# Side-chain preferences at an antibody interface with S100

A tyrosine in a loop, with an aspartate and a lysine just before it, is the most distinctive residue of this site on the vertebrate protein S100. The rest of the site is largely helical, with small and nonpolar side chains set among polar ones, and it extends to the N-terminal methionine. The binder is an antibody Fv. All structures and effects on binding described here are a prediction model's presumably reasonable estimates, and none has been measured.

Target sequence: MSDLEGCMTTLIAVFHAYSGKEGDKYKLNKGELKELLTNELSGFLGSQKDAAAVDKVMKDLDSNKDGEVDFQEFIILVAALTVACSDFFKEYLESSGKI

Starting design: VH: QVQLQESGPGLVKPSQTLSLTCSFSGFGKDQDRVSIGWIRQPSGKGLEWLAYINYQGITAYNPSLKSRLTISKDTSKNQVSLKITSVTAADTAVYFCAREEPTGLLYWGQGTLVTVSS VL: DIQMTQSTSSLSASVGDRVTITCRASQRINKRLAWYQQKPGKAVKLLIYYATFLDSGVPSRFSGSGSGTDYTLTISSLQQEDFATYFCQQLGDIPHTFGQGTKLEIK

Co-folded model of the target and the binder:
Amino acid sequence: MSDLEGCMTTLIAVFHAYSGKEGDKYKLNKGELKELLTNELSGFLGSQKDAAAVDKVMKDLDSNKDGEVDFQEFIILVAALTVACSDFFKEYLESSGKI
Amino acid sequence: QVQLQESGPGLVKPSQTLSLTCSFSGFGKDQDRVSIGWIRQPSGKGLEWLAYINYQGITAYNPSLKSRLTISKDTSKNQVSLKITSVTAADTAVYFCAREEPTGLLYWGQGTLVTVSS
Amino acid sequence: DIQMTQSTSSLSASVGDRVTITCRASQRINKRLAWYQQKPGKAVKLLIYYATFLDSGVPSRFSGSGSGTDYTLTISSLQQEDFATYFCQQLGDIPHTFGQGTKLEIK
């Protein structure tokens, strides 16, 4: 299995670990989303872990307004965070004179 | 209400093909999204993961056995089958099917004994 | 293949004891680990998934911990019904290998 395939399977496993706790086993409710963000993405989110920030993330991701986040919506969040991290790396290279 | 049940021949002669079927039911709205893994346990020994098929038909095999294994599904019957070619006494085991998710094997069947003997 | 080692094949304990079972992976598995309970005449039961999450209906005396290569299943106060063989499984890479098992017996 390639490193990229391993990353993809781990993303699926993390989502299912939190979504499988209660309710719909394949969707994250607000509590499960908060727990996932706090435990697994704290380094990427910094100060945006409070209840208001979680509510905003839930609202932004819950495109069908059912109060839950499915895997496709979760992947959109992960992609956005990954892009933001990539932009920080480019900024680091520019500020250090390497590009 | 969740049920997974293995079905197999009980006795198979060496060099023949072992065919197993897993029937699964009781998953409610998830019934068409069940992924199945196969595991075996020789008498008094540990568990060996054999193969997996997800609900979309994507497969994975234990590399040590891949040339002998075929997993397939019949969505219309809620069944998954496993075939093992060219069996020997080393293939004697209890065979389990289980609902396999990325996090683990959530529900297991009771297992079916297959003996390879002349 | 990722090898899973349960260094203890058999363990004796009394009701009420705290019991710890360990499992070591031959490489890092990113918490892609599950624990199972096997009893004669019963279907194998998932206890713990993603190293630390308790499956629905599993008593709270069971817990999982660990990261990297070292993982632990703990029973905080052993009960009569906890006689069984316990297996770990990694799901980080194919094949999804199991440990050899630890048989828990009451003294």
């Amino acid at each position: 299995m390639s490193d990229l395939e391993g990353c993809m399977t781990t993303l699926i496993a993390v989502f299912h670990a939190y979504s499988g706790k209660e309710g719909d086993k394949y969707k994250l409710n607000k509590g499960e989303l908060k727990e996932l963000l706090t435990n697994e993405l704290s380094g990427f989110l910094g100060s945006q872990k409070d209840a208001a920030a979680v509510d905003k993330v839930m609202k932004d991701l819950d495109s069908n307004k059912d109060g839950e986040v499915d895997f496709q919506e979760f992947i959109i969040l992960v992609a956005a965070l990954t892009v933001a991290c990539s932009d920080f790396f480019k900024e680091y290279l520019e500020s250090s004179g390497k590009i | 209400q969740v049920q997974l049940q293995e079905s197999g021949p009980g006795l198979v002669k060496p060099s023949q093909t072992l065919s197993l079927t897993c029937s699964f039911s009781g998953f409610g709205k998830d019934q068409d999204r069940v992924s199945i893994g196969w595991i075996r346990q020789p008498s008094g020994k540990g568990l060996e993961w054999l193969a997996y098929i997800n609900y979309q038909g994507i497969t994975a095999y234990n590399p040590s056995l891949k040339s002998r294994l075929t997993i397939s599904k019949d969505t219309s019957k809620n069944q998954v089958s496993l075939k093992i070619t060219s069996v020997t006494a080393a293939d004697t085991a209890v065979y389990f099917c289980a609902r396999e998710e990325p996090t683990g094997l959530l529900y297991w069947g009771q297992g079916t004994l297959v003996t390879v003997s002349s | 293949d990722i090898q899973m080692t349960q260094s203890t094949s058999s363990l004796s304990a009394s009701v009420g004891d705290r019991v710890t079972i360990t499992c070591r992976a031959s490489q890092r598995i990113n918490k892609r680990l599950a624990w199972y309970q096997q009893k004669p005449g019963k279907a194998v039961k998932l206890l713990i998934y993603y190293a630390t999450f308790l499956d629905s209906g599993v008593p709270s005396r069971f817990s999982g911990s660990g990261s990297g290569t070292d993982y632990t299943l703990t029973i905080s106060s052993l009960q009569q019904e906890d006689f069984a063989t316990y297996f770990c499984q990694q799901l980080g890479d194919i094949p999804h290998t199991f440990g050899q098992g630890t048989k828990l017996e009451i003294k």

Binder residues carry the prefix HC (heavy chain) or LC (light chain), and residues without a prefix belong to the target. Numbering is sequential along each chain and follows no antibody scheme. Each mutant is made from the best design so far, the incumbent, and compared with it.

## CDR-H3 and the neighbouring light chain

The first mutant combines HC Thr103 to Met with LC Tyr49 to Val. The threonine, in CDR-H3, rests against Ala13, His16 and Ala17 of the target helix, and the framework tyrosine also meets Ala17. By the score, the pair is far inferior to the starting design. The model cannot place this mutant with confidence, so its contacts are unknown. Methionine may be too long for a position so close to the helix, but its effect cannot be separated from that of the valine.

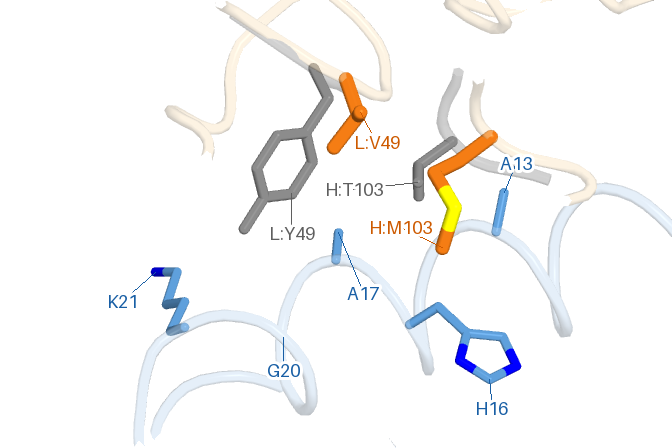
HC Thr103 to Met and LC Tyr49 to Val, with old side chains in gray, new ones in orange and target Ala13, His16, Ala17, Gly20 and Lys21 in blue. Throughout, dashed lines are the polar contacts of just the one model drawn; the description keeps to bonds found in a majority of the models.

HC Leu106 to Asp alters a CDR-H3 residue that has no consistent contact with the target. This mutant is superior by the score and becomes the incumbent. The aspartate only grazes Lys25, while HC Glu101 gains packing against Tyr26 and HC Pro102 loses it against Ala13. A negative charge near the lysine plausibly suits this region better than a hydrocarbon does, even without a salt bridge.

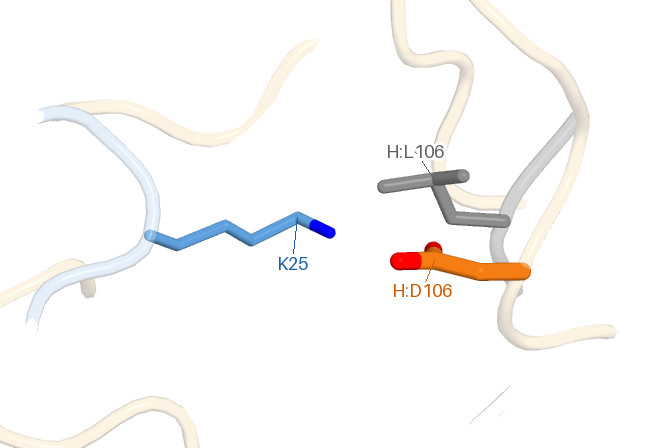
HC Leu106 to Asp, shown with target Lys25.

HC Glu101, which now both packs against Tyr26 and hydrogen-bonds to it, is next mutated to Leu. The result is inferior by the score. Leucine preserves the packing, but its side chain cannot form a hydrogen bond, which suggests that the polar interaction or the negative charge contributes something that contact alone does not.

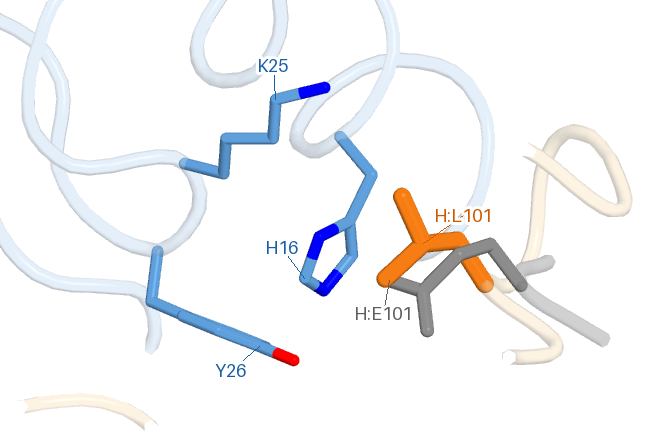
HC Glu101 to Leu, with target His16, Lys25 and Tyr26.

## The two ends of the site

HC Arg99 to Ser is paired with LC Phe53 to Ile. In the incumbent, the CDR-H3 arginine lies near the similarly charged Lys25, and the CDR-L2 phenylalanine covers Ala17, Tyr18 and Lys21. The double mutant proves inferior by the score. Serine makes no lasting contact, isoleucine reaches Ala17 and Lys21 but not Tyr18, and LC Arg32 loses its hydrogen bond and packing with Thr9. Any relief of charge repulsion seems to be outweighed, although neither mutation can be blamed individually.

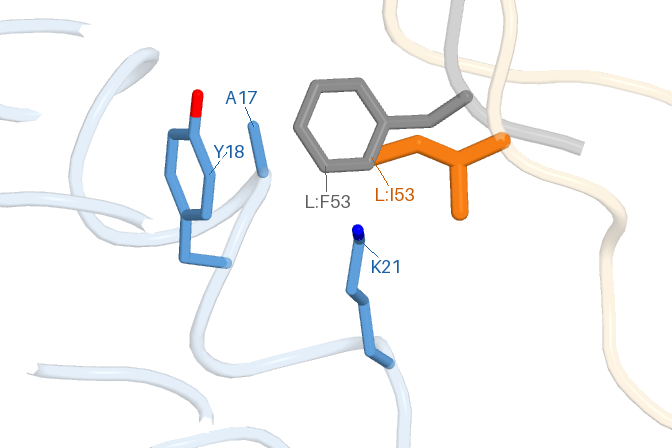
LC Phe53 to Ile, with target Ala17, Tyr18 and Lys21.

At the opposite end of the site, LC Asp93 to Leu changes a CDR-L3 residue that lies against Met1. By the score, leucine is inferior. It still contacts Met1, while LC Arg32 no longer packs against Thr9. Matching the methionine with a nonpolar partner thus brings no evident benefit, and the cost may arise indirectly, through a shift in the neighbouring loop.

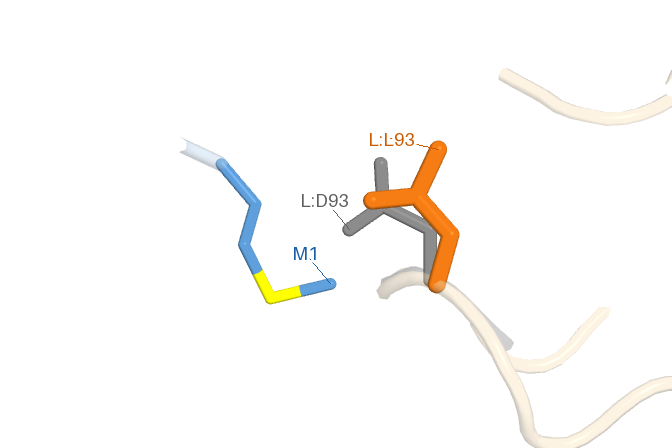
LC Asp93 to Leu, beside target Met1.

Another mutant joins HC Lys29 to Tyr with LC Phe53 to Thr. The CDR-H1 lysine forms a salt bridge with Asp24, and the phenylalanine spans Ala17, Tyr18 and Lys21 as before. This combination is far inferior by the score, and no reliable arrangement of the complex emerges. Removing a charge pair and a broad aromatic contact together probably deprives both chains of support, in unknown proportions.

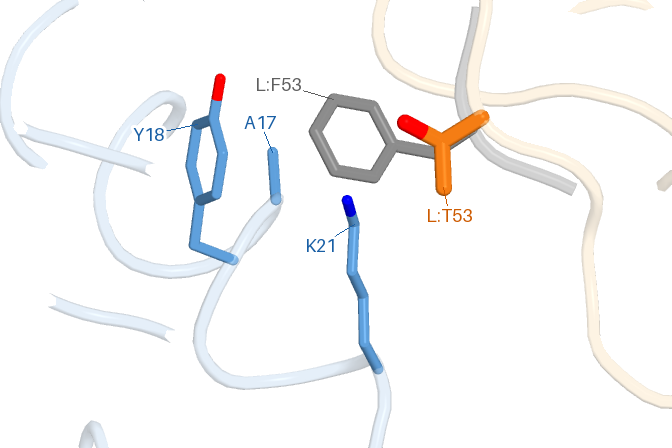
LC Phe53 to Thr, with target Ala17, Tyr18 and Lys21.

## The light-chain loops along the helix

In CDR-L1, LC Asn30 to His accompanies LC Arg32 to Ile. The asparagine just brushes Thr10, whereas the arginine hydrogen-bonds to Thr9 and lies across Thr9 and Ala13. The mutant is superior by the score, and both mutations are carried forward. Histidine remains marginal at Thr10. Isoleucine gives up the hydrogen bond but fits against Thr9, Thr10 and Ala13, and elsewhere HC Thr103 loses its packing with His16. A compact nonpolar side chain plausibly suits the methyl groups of this patch, though a contribution from the histidine cannot be excluded.

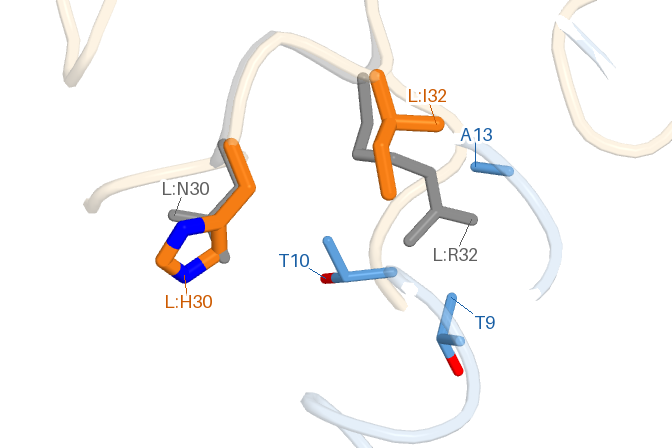
LC Arg32 to Ile and LC Asn30 to His, with target Thr9, Thr10 and Ala13.

LC Tyr50 to Ile replaces a CDR-L2 ring that sits on Val14 and Ala17. This single mutation leaves the design far inferior by the score, without a trustworthy predicted placement. Because isoleucine is itself hydrophobic, the position appears to need something more specific, probably the reach and flat face of the ring.

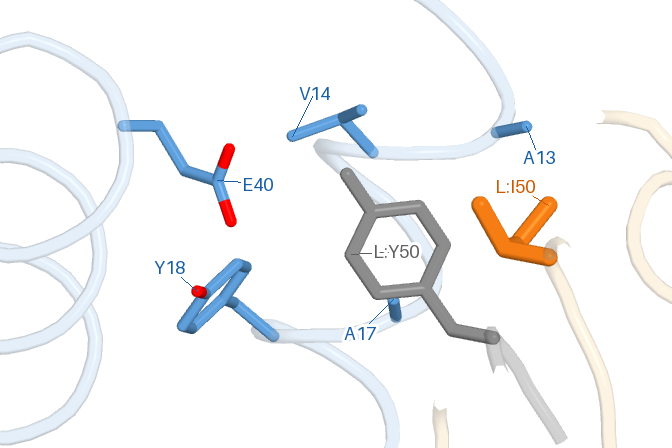
LC Tyr50 to Ile, with target Ala13, Val14, Ala17, Tyr18 and Glu40.

In CDR-L3, LC Gly92 to Tyr adds a large side chain where glycine has only glancing contact with Met1 and Thr9. Superior by the score, this mutant takes over as the incumbent. The tyrosine settles against Met1 and Gly6. Since a glycine leaves the helix backbone exposed, the ring probably covers surface that was previously unused.

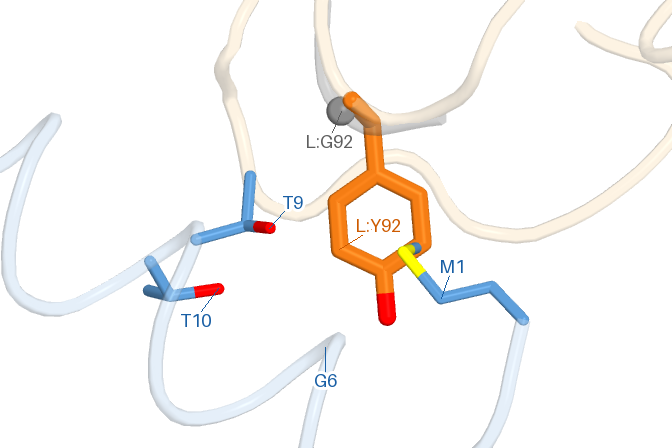
LC Gly92 to Tyr, with target Met1, Gly6, Thr9 and Thr10.

## The helix face and the adjoining loop

HC Thr103 to His changes a residue that, in this incumbent, packs against Ala13 and Ala17 and hydrogen-bonds to His16. Histidine is inferior by the score. It makes only faint contact with His16 and Ala17, and the hydrogen bond is gone. The position seems to suit a small polar side chain, a reading consistent with the earlier mutant that carried methionine here.

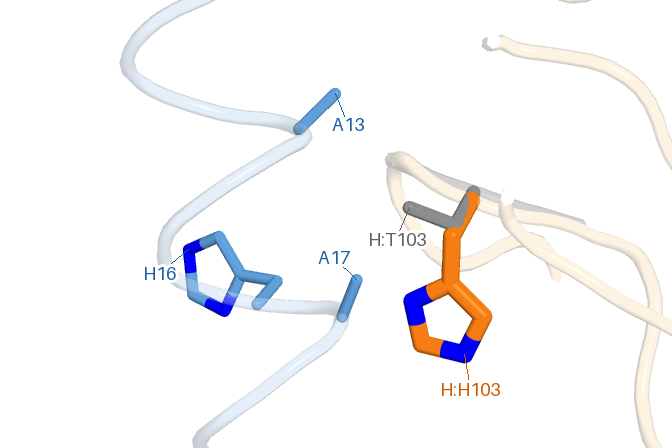
HC Thr103 to His, with target Ala13, His16 and Ala17.

LC Tyr49 to Trp enlarges the framework ring that meets Ala17. By the score, the mutant is inferior to the incumbent. Tryptophan keeps Ala17 and also reaches Lys21, so the contacts do not explain the result. Its bulk may be awkward to accommodate beside CDR-L2.

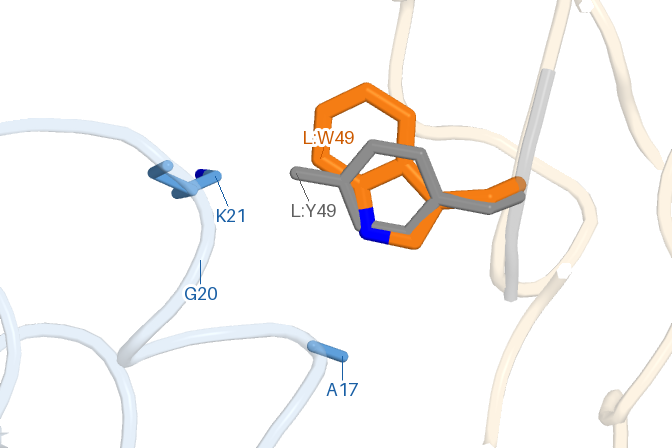
LC Tyr49 to Trp, with target Ala17, Gly20 and Lys21.

HC Arg33 to Lys exchanges one positive residue for another in CDR-H1, where the arginine now leans on Tyr26. The two designs are about level by the score, and the incumbent is retained. Lysine scarcely reaches Tyr26, which implies that close packing by this side chain is dispensable.

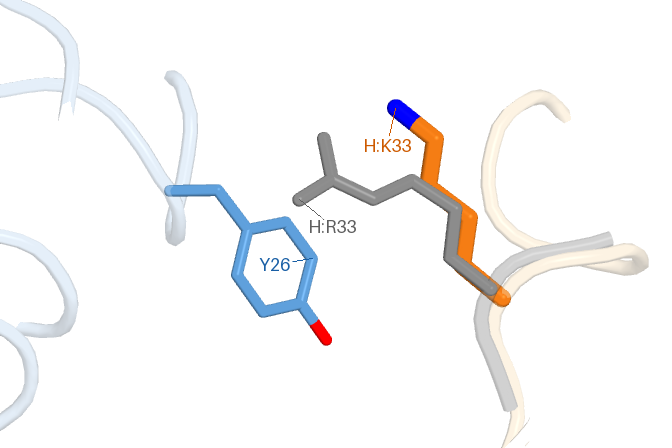
HC Arg33 to Lys, beside target Tyr26.

LC Ile32 to Arg, which restores the starting residue, is combined with LC Tyr92 to Gln. In the incumbent, the isoleucine contacts Thr9 and Ala13, and the tyrosine contacts Met1 and Gly6. The outcome is far inferior by the score. Arginine retains only Ala13, and glutamine merely skims Met1 and Thr10. Although HC Thr103 regains packing with His16, HC Lys29 loses its salt bridge to Asp24 and HC Asp30 parts from Tyr26. Poorer packing at one end may therefore shift the whole Fv, but the share of each mutation is unresolved.

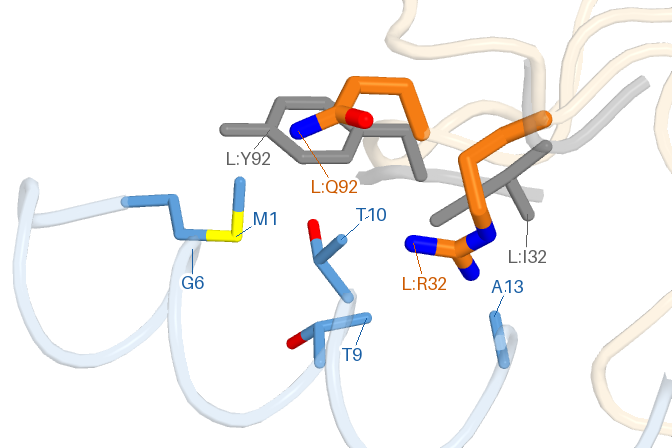
LC Ile32 to Arg and LC Tyr92 to Gln, with target Met1, Gly6, Thr9, Thr10 and Ala13.

LC Tyr49 to Asp puts a short acid in place of the ring next to Ala17. By the score it is roughly equivalent, and the tyrosine stays. The aspartate has no persistent target contact, but HC Asp106 now forms a salt bridge with Lys25. Either the tyrosine contributes little, or the new charge pair compensates for its loss.

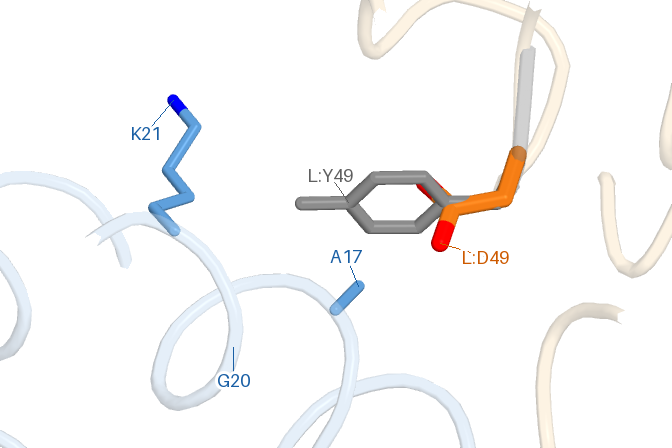
LC Tyr49 to Asp, with target Ala17, Gly20 and Lys21.

HC Arg33 to Pro returns to the CDR-H1 arginine that rests on Tyr26. This mutant is inferior by the score. Proline still packs against the tyrosine, yet the HC Lys29 salt bridge to Asp24 disappears, as do the HC Asp30 contact and the HC Glu101 hydrogen bond with Tyr26. Given that lysine is tolerated, the likely cause is proline's constraint on the backbone, which could displace its neighbours, although the lost charge may also matter.

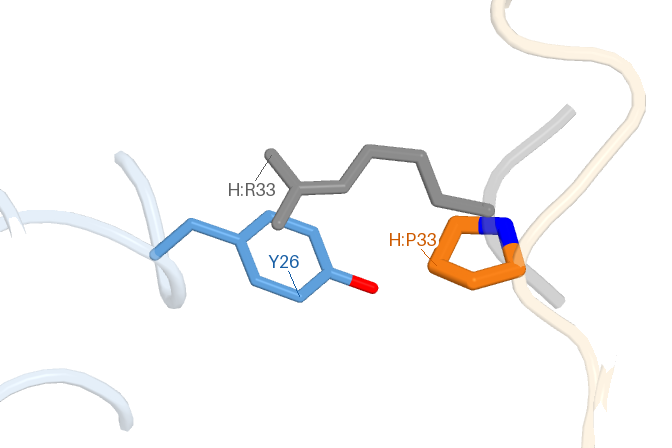
HC Arg33 to Pro, beside target Tyr26.

LC Phe53 to Glu introduces a negative charge where the ring covers Ala17, Tyr18 and Lys21. By the score, glutamate is the inferior residue. It packs against Lys21 and forms a salt bridge with it, but abandons Ala17 and Tyr18 and approaches the similarly charged Glu35. The new pairing apparently cannot repay the lost nonpolar contact and the added repulsion.

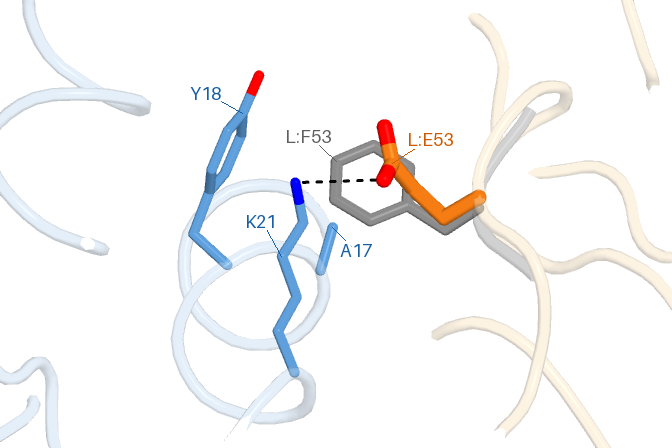
LC Phe53 to Glu, with target Ala17, Tyr18 and Lys21.

## The interface as a whole

The best design carries HC Leu106 to Asp, LC Asn30 to His, LC Arg32 to Ile and LC Gly92 to Tyr. It is far superior to the starting design by the score, and its interface is predicted with moderate confidence.

Final design: VH: QVQLQESGPGLVKPSQTLSLTCSFSGFGKDQDRVSIGWIRQPSGKGLEWLAYINYQGITAYNPSLKSRLTISKDTSKNQVSLKITSVTAADTAVYFCAREEPTGLDYWGQGTLVTVSS VL: DIQMTQSTSSLSASVGDRVTITCRASQRIHKILAWYQQKPGKAVKLLIYYATFLDSGVPSRFSGSGSGTDYTLTISSLQQEDFATYFCQQLYDIPHTFGQGTKLEIK

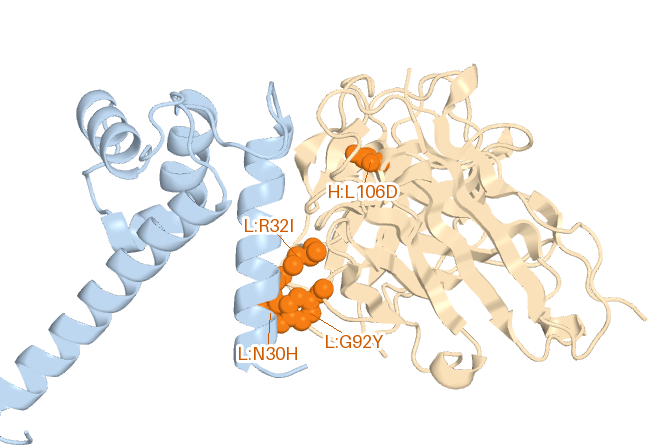
The whole final complex, with the target in pale blue, the binder in pale orange and side chains that differ from the start as orange spheres.

Along the target helix, the predictions favor nonpolar cover from the light chain: aromatic rings at LC Tyr50 over Val14 and Ala17, at LC Phe53 over Ala17, Tyr18 and Lys21, and at LC Tyr92 over Met1 and Gly6. They also appear to favor a compact hydrophobic residue, LC Ile32, against Thr9 and Ala13, though that evidence comes only from paired mutations.

Toward His16 and the Tyr26 loop, they favor polar partners from the heavy chain: a small hydroxyl-bearing residue at HC Thr103, a hydrogen-bonding acid at HC Glu101, and a negative charge at HC Asp106 near Lys25. HC Lys29 pairs with Asp24, although its contribution is never isolated. There is some latitude for lysine in place of HC Arg33 and aspartate in place of LC Tyr49. The predictions disfavor proline at HC position 33, extra bulk at HC position 103 or LC position 49, leucine in place of HC Glu101 or LC Asp93, and the loss of either CDR-L2 ring, even where a salt bridge is gained in exchange.